# Designing a Nanobody Against a Putative Secreted Protein from Desulfobaculum xiamenense

The target is a putative secreted protein from Desulfobaculum xiamenense, possibly shown here as a single domain.

Target sequence: MRAASSNAARTTARTMDGSMRKHVLRQSDDGKTVNIALGDELLLHLAENPTTGYGWEFSSPLEATGVSLLYDTFEPPTSRNDGAGGLRILTLRAQKKGQTILKLAYRRPWEREEDTPMRITFTLNIM

Starting nanobody: EVQLVESGGGLVQAGGSLRLSCVASGITFRDFMTAWYRQPPGNERDWVATILFKETFYADSVKGRFTVSRDNAKNTLYLQMNSLEPEDTATYYCWDGFDQIWGQGTLVTVSS

In silico complex, binder last:
Amino acid sequence: MRAASSNAARTTARTMDGSMRKHVLRQSDDGKTVNIALGDELLLHLAENPTTGYGWEFSSPLEATGVSLLYDTFEPPTSRNDGAGGLRILTLRAQKKGQTILKLAYRRPWEREEDTPMRITFTLNIM
Amino acid sequence: EVQLVESGGGLVQAGGSLRLSCVASGITFRDFMTAWYRQPPGNERDWVATILFKETFYADSVKGRFTVSRDNAKNTLYLQMNSLEPEDTATYYCWDGFDQIWGQGTLVTVSS
Repeated sequence: MRAASSNAARTTARTMDGSMRKHVLRQSDDGKTVNIALGDELLLHLAENPTTGYGWEFSSPLEATGVSLLYDTFEPPTSRNDGAGGLRILTLRAQKKGQTILKLAYRRPWEREEDTPMRITFTLNIM
Repeated sequence: EVQLVESGGGLVQAGGSLRLSCVASGITFRDFMTAWYRQPPGNERDWVATILFKETFYADSVKGRFTVSRDNAKNTLYLQMNSLEPEDTATYYCWDGFDQIWGQGTLVTVSS
């Protein structure tokens, strides 16, 4: 029987030295409030297909949010076809205590902002 | 529980047609990325087609022969496959990008 606390896709932080936690969020976590500690990492796992011209953008400057961007990586597609999508992983670190809102938009840069077809929001309680 | 269940696979002669269905339960398909992939025997999983918002995208190998569509009222993603070739033989998988989940697959065998 797999333990109810074990979930490899969305799981709790892996402790590197016992002091830092990692938190994983996906698009389907849109609207959630997440409690994280100062110095923790937040990994946003976002589906993206760059050949469509769409990409994820932060809707507000990160310096105003109390988190900083550590890494912006793209997990390569498993397909040999260039049109395949993949997983974009945005790794953030909690830098400042407080409640803040992290907003992202999935859009094309040449299209008008009001025509953005998808937006997501996370509320972070950094403690 | 959340799952995607594909159906409509089977054995078909080259030049024939099949329509695959993928029914979501426990979630509702969003106006976001939903896609079909396929895994030929002994090979890697290849992308086939994507529907994103109101646009559709196809791998070169299937363009003009396959059509992807989504019916929100039935919470179902479809793949219409025409002019099938033996090289289309594969297990076909449904993928939902919003919830990042895969279906179990449906086998399509195209005989010459």

Both chains are numbered sequentially as shown. Every structure here is computed, and every verdict on binding comes from scoring the interfaces of those predicted structures, not from an experiment.

## Trial 1: E55V and F98T

Problem: The starting design is the first incumbent. Can it trade a charged CDR2 residue for a small apolar one (E55V), and a CDR3 aromatic for a small polar one (F98T)?

Solution: The pair is expected to reduce affinity sharply, so the incumbent stays. In it, binder Glu55 forms a salt bridge with target Arg108, and binder Phe98 packs against target Gln27, Ser28 and Met118. The variant's pose is too uncertain to show new contacts. Valine cannot replace the charge, nor threonine the ring, which probably hurts, though the shares are unknown.

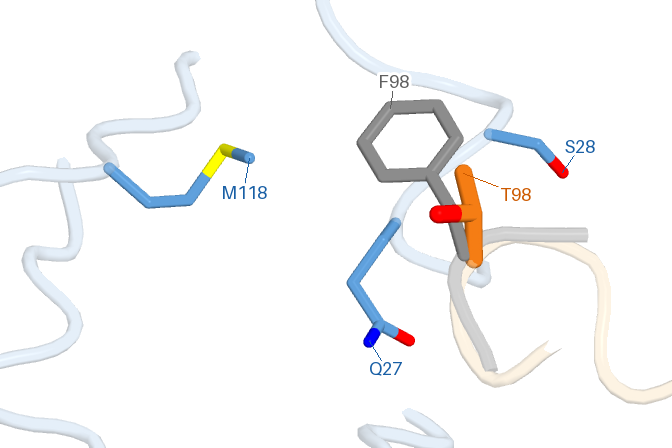
Close-up of F98T laid onto the earlier pose, with the old side chain in gray, the new one in orange and target Gln27, Ser28 and Met118 in blue. The close-ups each come from a single predicted structure, whose polar contacts are dashed; the text goes by what most predictions agree on, which may be fewer bonds.

## Trial 2: M33P and G97A

Problem: What happens when CDR1 takes on a rigid proline (M33P) while a CDR3 glycine gains a methyl group (G97A)?

Solution: The double swap underperforms the incumbent by a wide margin in silico and is dropped. Before it, binder Met33 rests on target Glu48 and Asn49, while Gly97 only grazes Gln27 and Ala47. Afterward the model is not trustworthy enough to read either residue. Proline's stiffness may suit this loop poorly, but the trial cannot separate the two swaps.

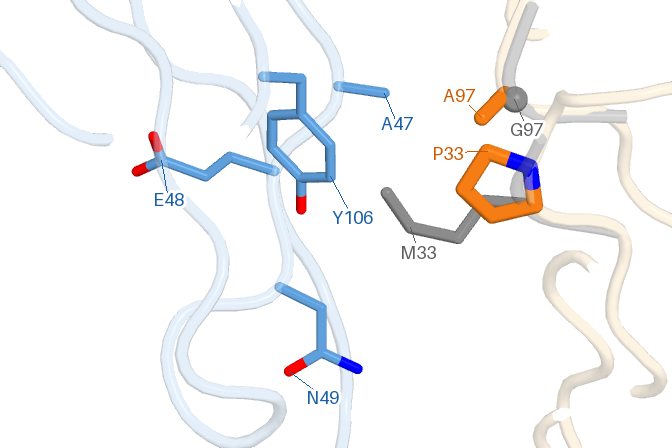
Close-up of M33P and G97A laid onto the earlier pose, with target Ala47, Glu48, Asn49 and Tyr106.

## Trial 3: F98N and Q100E

Problem: Can CDR3 work with more polar chemistry, using an amide in place of a ring (F98N) and an acid in place of an amide (Q100E)?

Solution: This combination is predicted to destabilize the complex strongly, and the incumbent remains. Its Phe98 covers target Gln27, Ser28 and Met118. Its Gln100 packs on Arg26, hydrogen-bonds to Gln27 and also bonds to the backbone of His45. No dependable replacement contacts emerge. Losing both the ring and the neutral amide is a plausible cause, with neither swap isolated.

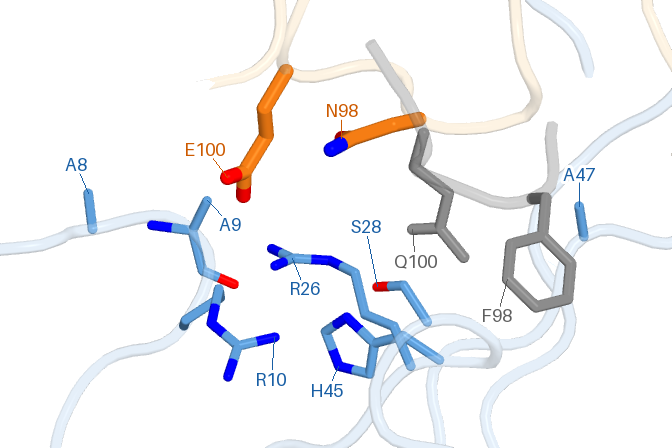
Close-up of Q100E and F98N laid onto the earlier pose, with target residues including Arg10, Arg26, Ser28, His45 and Ala47.

## Trial 4: L52W and F53V

Problem: Can bulk be moved between CDR2 neighbors, with a larger side chain at 52 (L52W) and a smaller one at 53 (F53V)?

Solution: In silico, the rearranged pair falls far short of the incumbent, which is kept. There, binder Leu52 touches target Thr52, Tyr54 and Tyr106, and binder Phe53 lies against Tyr54, Tyr106, Pro117 and Met118. The variant settles into no reliable pose. Both swaps stay apolar, so size and shape, rather than polarity, are the likelier trouble.

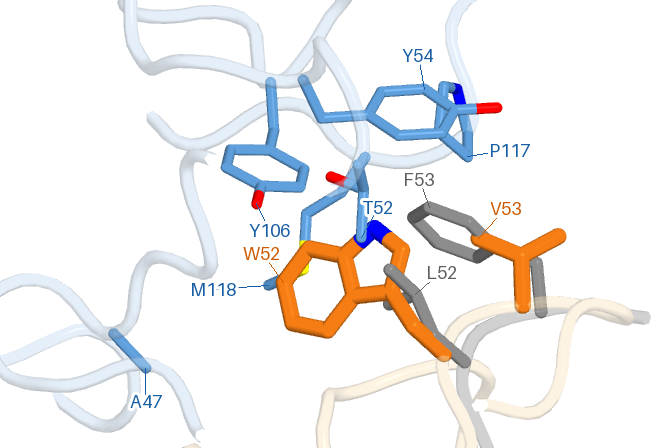
Close-up of L52W and F53V, with target Ala47, Thr52, Tyr54, Tyr106, Pro117 and Met118.

## Trial 5: L52S and F53I

Problem: Would CDR2 accept a small polar residue at 52 (L52S) beside a branched, non-aromatic one at 53 (F53I)?

Solution: Affinity is expected to drop heavily, and neither swap is carried forward. The incumbent's Leu52 and Phe53 share target Tyr54 and Tyr106, with Leu52 also meeting Thr52 and Phe53 also meeting Pro117 and Met118. The new contacts cannot be read with confidence. Serine offers much less apolar surface than leucine, which may contribute, as may the lost ring.

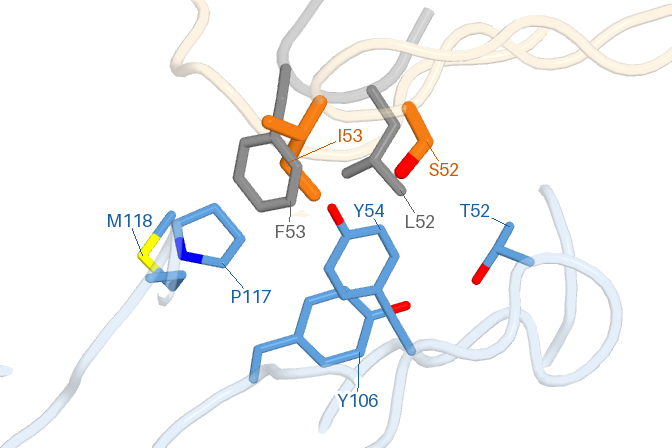
Close-up of F53I and L52S, with target Thr52, Tyr54, Tyr106, Pro117 and Met118.

## Trial 6: D99E and I101W

Problem: What if the far part of CDR3 reaches further, with a longer acid (D99E) and a large aromatic (I101W)?

Solution: The pair outperforms the incumbent in silico and becomes the new one, so Glu99 and Trp101 carry forward. Before, Asp99 only brushes target Ser28 and Ile101 has no steady contact. Now Glu99 forms a salt bridge with Arg10, and Trp101 packs on Asn7 and Arg10. The backbone of Gly97 also gains a hydrogen bond to Gln27, while Phe32 lets go of Gln27. Extra reach probably helps, though the swaps are not tested apart.

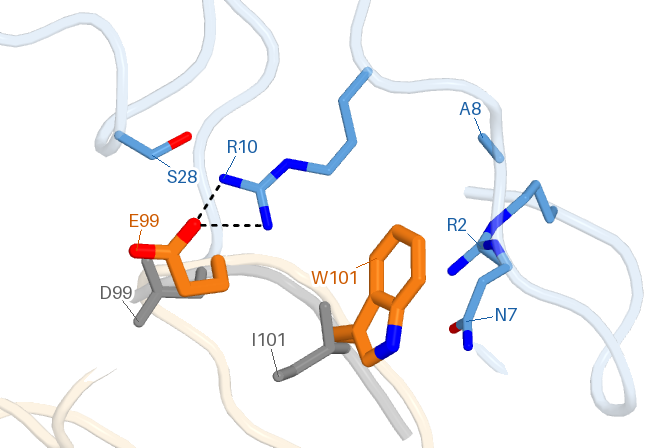
Close-up of I101W and D99E, with target Arg2, Asn7, Ala8, Arg10 and Ser28.

## Trial 7: F32Y and F57Y

Problem: Can two phenylalanines, one in CDR1 and one in CDR2, each take a hydroxyl (F32Y, F57Y)?

Solution: The two tyrosines are predicted to destabilize the complex by a large amount, and the incumbent holds. Its Phe32 packs among target Ala47, Trp56, Tyr106 and Met118, and its Phe57 packs on Thr52. The tyrosine model gives no firm placement for either residue. Rings are kept in both swaps, so the added polar groups may be what fits badly.

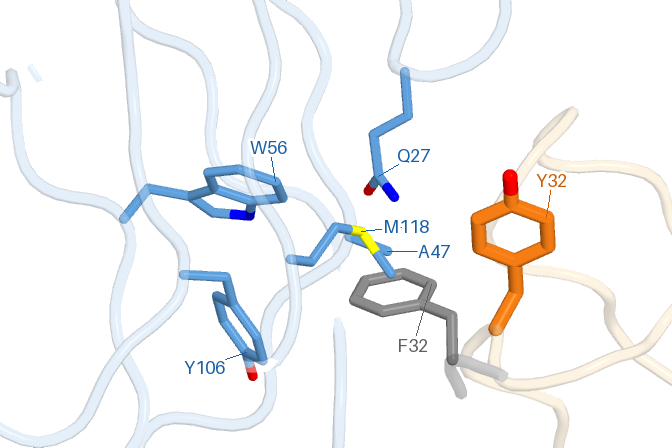
Close-up of F32Y, with target Gln27, Ala47, Trp56, Tyr106 and Met118.

## Trial 8: F32I and F53N

Problem: Does the interface need aromatic rings at both 32 and 53, or will an aliphatic (F32I) and an amide (F53N) do?

Solution: These swaps leave the design far behind the incumbent in silico, and they are discarded. Phe32 meets target Ala47, Trp56, Tyr106 and Met118, while Phe53 meets Tyr54, Tyr106, Pro117 and Met118. With the variant's pose unresolved, its own contacts stay unknown. Losing two rings from one largely apolar area is the likely cost, but it cannot be divided between them.

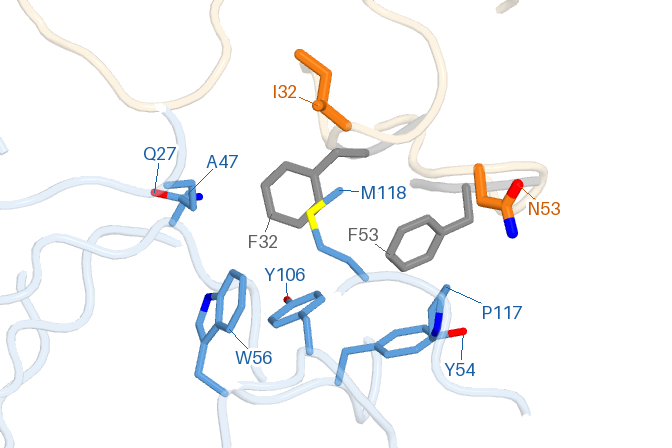
Close-up of F32I and F53N laid onto the earlier pose, with target residues including Tyr54, Trp56, Tyr106, Pro117 and Met118.

## Trial 9: F32M and E55R

Problem: Can flexible methionine stand in for the CDR1 ring (F32M) while the charge at 55 is reversed (E55R)?

Solution: A large reduction in affinity is expected, and the incumbent stays. Phe32 there sits against target Ala47, Trp56, Tyr106 and Met118, and Glu55 pairs with Arg108. The variant yields no interface worth reading in detail. Arginine at 55 would bring like charge toward Arg108, a probable penalty, although F32M may add its own.

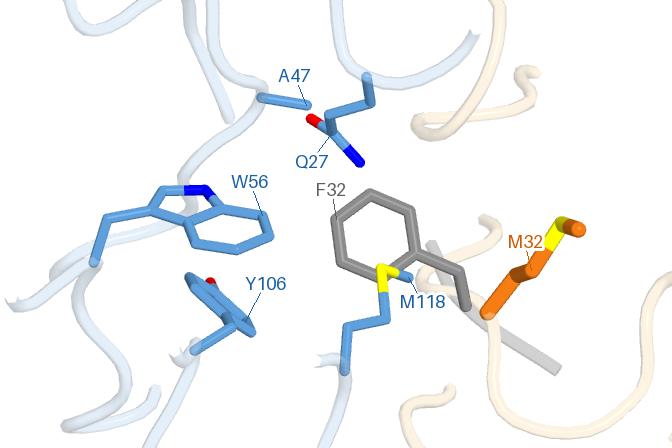
Close-up of F32M, with target Gln27, Ala47, Trp56, Tyr106 and Met118.

## Trial 10: R30K and F98W

Problem: What does a bigger aromatic in CDR3 do (F98W), alongside a charge-preserving swap in CDR1 (R30K)?

Solution: This pair is predicted to stabilize the complex, and Lys30 and Trp98 join the incumbent. Residue 30 has no steady target contact before or after. Trp98 keeps Phe98's contacts with target Gln27, Ser28 and Met118 and adds Ile120. Met33 gains Ala47, while Tyr37 loses Pro77 and Trp101 loses Arg10. The larger aromatic surface is the likelier source of the gain, but R30K is not ruled out.

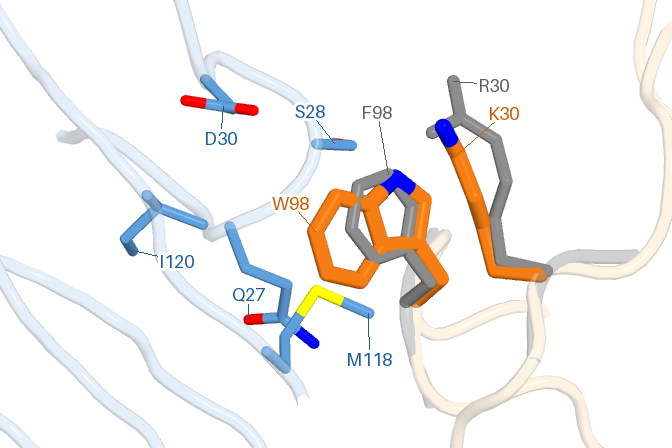
Close-up of F98W and R30K, with target Gln27, Ser28, Asp30, Met118 and Ile120.

## Trial 11: F53I and E55H

Problem: Can CDR2 manage with an aliphatic side chain at 53 (F53I) and an imidazole in place of the acid at 55 (E55H)?

Solution: The variant underperforms the incumbent in silico, a plain loss, and is not adopted. Ile53 keeps target Tyr54 and Pro117 but gives up Tyr106 and Met118. His55 has a hydrogen bond to Arg108 where Glu55 has a salt bridge. Phe32 gains Ala47 and Trp98 gains Trp56, while Leu52 loses Tyr54 and Trp95 loses Ala47. Weaker charge pairing and a smaller apolar contact both fit the result.

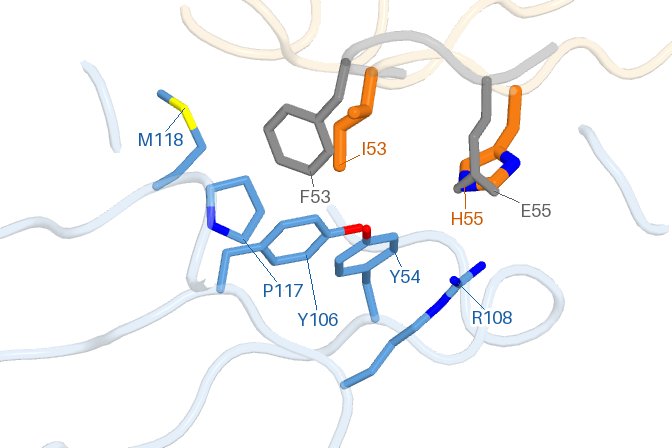
Close-up of F53I and E55H, with target Tyr54, Tyr106, Arg108, Pro117 and Met118.

## Trial 12: F53T and F57Y

Problem: Could a hydroxyl at 57 (F57Y) make up for a much smaller side chain at 53 (F53T)?

Solution: Affinity is expected to fall far below the incumbent's, so both swaps are left behind. Phe53's packing on target Tyr54, Tyr106, Pro117 and Met118 shrinks to a passing touch of Pro117. Tyr57 keeps Thr52 and gains a hydrogen bond to Arg108. That new bond apparently does not repay the apolar contact lost at 53.

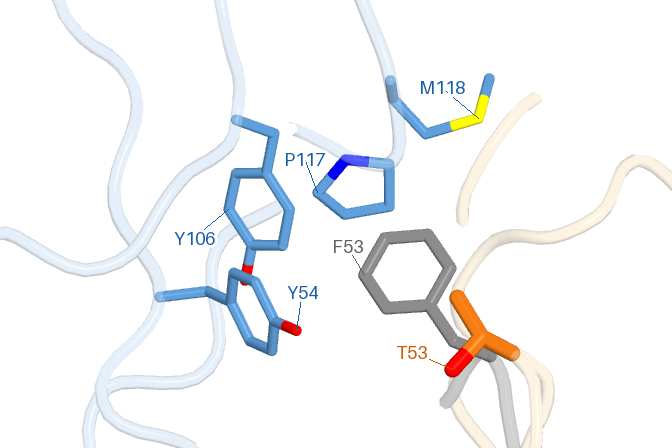
Close-up of F53T, with target Tyr54, Tyr106, Pro117 and Met118.

## Trial 13: L52N and G97T

Problem: Can position 52 turn polar (L52N) while the CDR3 glycine becomes a branched threonine (G97T)?

Solution: The pair is predicted to be strongly destabilizing, and the incumbent is retained. The binder adopts a different pose. Asn52 hydrogen-bonds to target Glu48 and Arg88 and packs on Pro50, replacing Leu52's contacts with Thr52, Tyr54 and Tyr106. Thr97 packs on Glu57, where Gly97's backbone had bonded to Gln27. The new polar contacts probably do not offset the loss of the old arrangement.

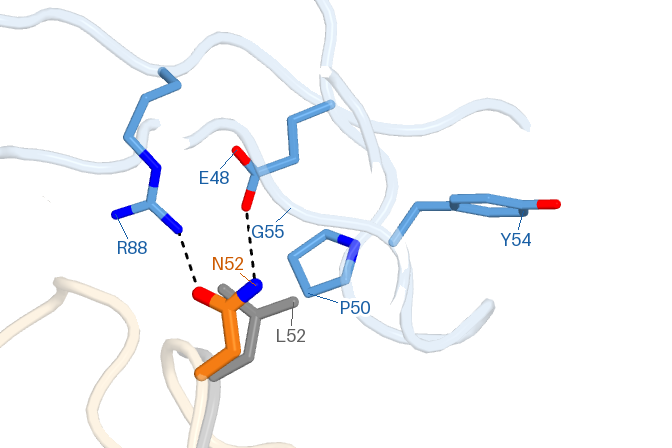
Close-up of L52N with the old binder laid onto the new pose, and target Glu48, Pro50, Tyr54, Gly55 and Arg88.

## Trial 14: M33V and G97L

Problem: How does the design respond to a shorter apolar side chain in CDR1 (M33V) and a much bulkier residue in CDR3 (G97L)?

Solution: It scores far below the incumbent in silico, which therefore stands. There, Met33 packs on target Ala47 and Glu48, and the backbone of Gly97 hydrogen-bonds to Gln27. The new model is too unsure to say what replaces them. Leucine's bulk may crowd a spot held by a glycine, though M33V could also matter.

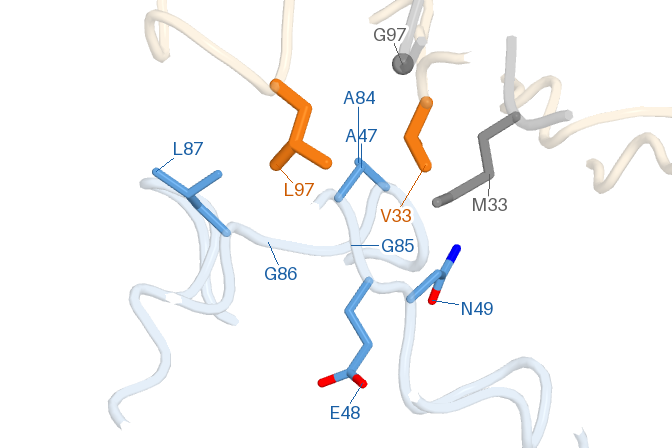
Close-up of M33V and G97L, with target residues including Ala47, Glu48, Asn49 and Leu87.

## Trial 15: F32N and W98L

Problem: Can two aromatic positions give up their rings, one for an amide (F32N) and one for an aliphatic chain (W98L)?

Solution: The complex is predicted to be greatly destabilized, and the incumbent is unchanged. Its Phe32 packs on target Trp56 and Tyr106, and its Trp98 spans Gln27, Ser28, Met118 and Ile120. The altered side chains have no reliable placement. Less aromatic surface at both sites is a reasonable explanation, shared between them.

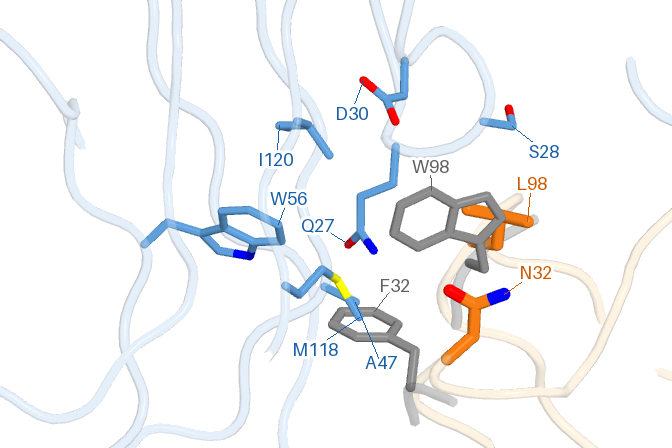
Close-up of W98L and F32N, with target residues including Gln27, Ser28, Trp56, Met118 and Ile120.

## Trial 16: W98N and W101I

Problem: Can hydrogen bonding replace a CDR3 tryptophan (W98N) while its neighbor becomes aliphatic (W101I)?

Solution: The answer in silico is a steep drop from the incumbent. Asn98 does bond to target Ser28 and to the backbones of Gln27 and Ser28, but loses Met118 and Ile120. Ile101 has no steady contact, where Trp101 packs on Asn7. The pose shifts too: Phe32 leaves Trp56 and Tyr106 for Ser28, and Trp47's backbone loses its bond to Asn81. Trp95 picks up Pro77 and Gln100 picks up Leu87. The added polar bonds seem a poor exchange for aromatic packing.

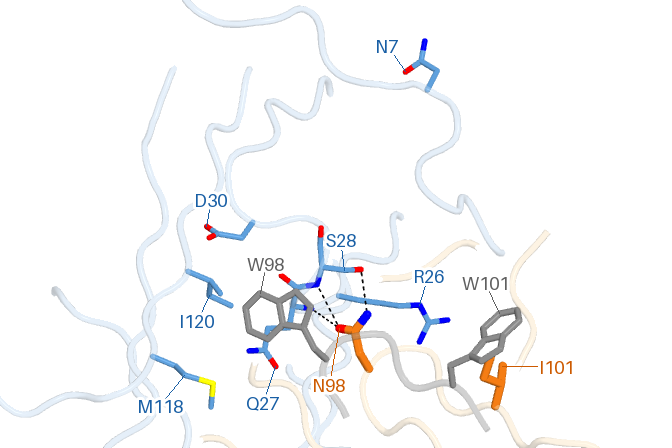
Close-up of W98N and W101I, with target residues including Asn7, Gln27, Ser28, Met118 and Ile120.

## Trial 17: F32L and F57Y

Problem: Is leucine a good enough apolar substitute at 32 (F32L) when residue 57 carries a hydroxyl (F57Y)?

Solution: The design is expected to lose a great deal of affinity, and the incumbent survives. The contacts do not explain so large a loss. Leu32 keeps target Trp56 and Tyr106 and adds Gln27, and Tyr57 keeps Thr52. Trp98 gains a backbone-to-backbone hydrogen bond with Ser28 and packs on Asp30, while Trp102 gains Arg2. Only Leu52's contact with Tyr106 disappears. The missing ring at 32 may matter, but that is a guess.

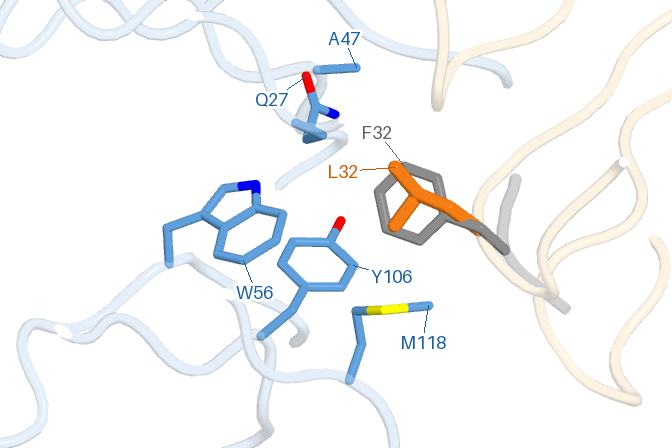
Close-up of F32L, with target Gln27, Ala47, Trp56, Tyr106 and Met118.

## Trial 18: F53A and W98L

Problem: How much side chain do CDR2 and CDR3 need, if 53 is cut to a methyl group (F53A) and 98 to an aliphatic (W98L)?

Solution: The trimmed variant underperforms heavily in silico, leaving the incumbent in place. Phe53 covers target Tyr54, Tyr106, Pro117 and Met118, and Trp98 covers Gln27, Ser28, Met118 and Ile120. No confident contacts remain to be described in the variant. The lost apolar bulk is the probable reason, without a verdict on either swap alone.

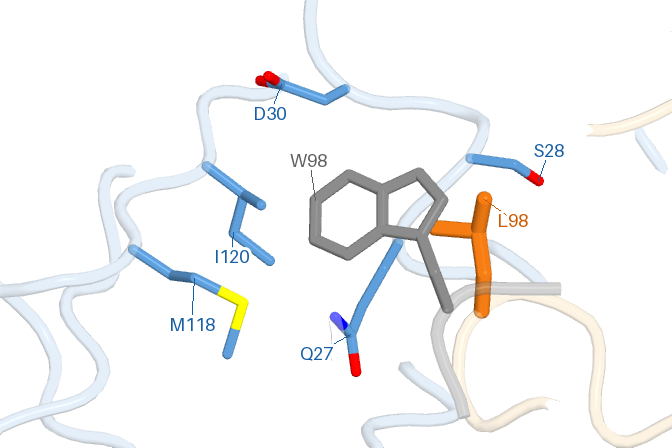
Close-up of W98L, with target Gln27, Ser28, Asp30, Met118 and Ile120.

## Trial 19: F32H and W98N

Problem: Can a polar ring serve at 32 (F32H) together with an amide at 98 (W98N)?

Solution: The pair is predicted to destabilize the complex severely, and neither swap is kept. Phe32's packing on target Trp56 and Tyr106, and Trp98's on Gln27, Ser28, Met118 and Ile120, have no trustworthy successors in the model. Histidine keeps a ring but adds polarity, which may suit these aromatic neighbors less well. W98N could be equally to blame.

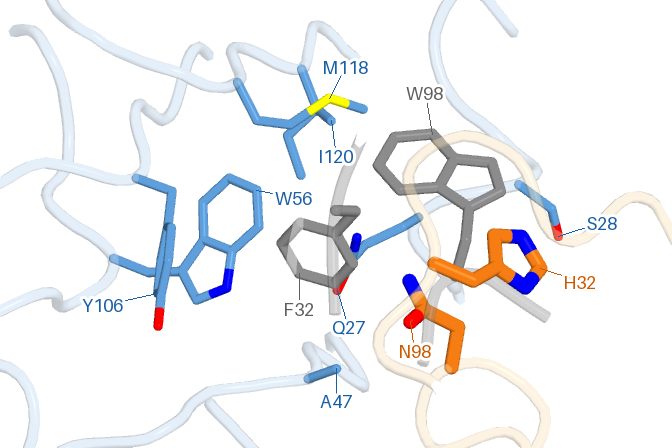
Close-up of W98N and F32H, with target residues including Gln27, Trp56, Tyr106, Met118 and Ile120.

## The final design

The overall best is the incumbent from trial 10, carrying R30K, F98W, D99E and I101W. It is predicted to bind far more strongly than the starting design, with moderate confidence in its interface.

Final nanobody: EVQLVESGGGLVQAGGSLRLSCVASGITFKDFMTAWYRQPPGNERDWVATILFKETFYADSVKGRFTVSRDNAKNTLYLQMNSLEPEDTATYYCWDGWEQWWGQGTLVTVSS

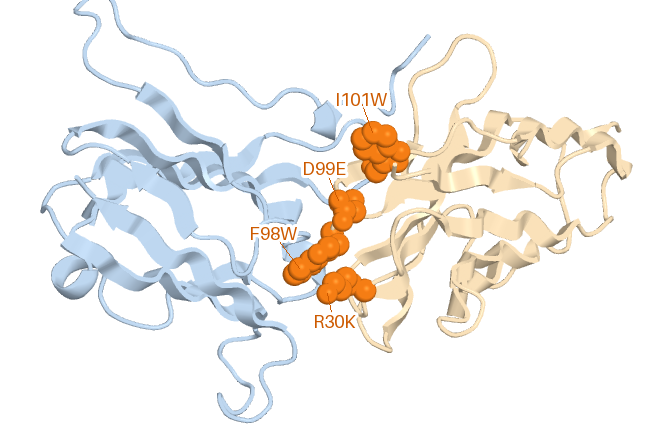
The whole final complex, with the target in pale blue, the binder in pale orange and the side chains changed from the start as orange spheres.

## What this target wants from a binder

The predictions favor an aromatic, mostly apolar center with specific polar contacts around it. At 98, tryptophan is the favored choice, reaching target Gln27, Ser28, Met118 and Ile120; variants with threonine, asparagine or leucine there all fare much worse. Phenylalanine is favored at 32, near Trp56 and Tyr106, and at 53, against Tyr54, Tyr106, Pro117 and Met118. Leucine is favored at 52. Every replacement tried at these three positions loses, but always beside another swap, so the cost of each remains uncertain.

At 55, an acid suits Arg108. Valine, arginine and histidine all appear in losing pairs, so neutral or reversed charge looks unwise. Farther along CDR3, Glu99 and Trp101 arrive together in a winning pair. Trp101 still packs on Asn7 at the end, but the bridge from Glu99 to Arg10 is absent from the final interface, so its value is less clear.

The predictions also favor keeping Gly97, whose backbone bonds to Gln27, Met33 beside Ala47 and Glu48, and Gln100, which contacts Arg26, Gln27 and the backbone of His45. Phe57 is best left alone for now: tyrosine there appears only in losing pairs, even when it gains a bond to Arg108. The broad caution is against giving up aromatic packing for a few new hydrogen bonds.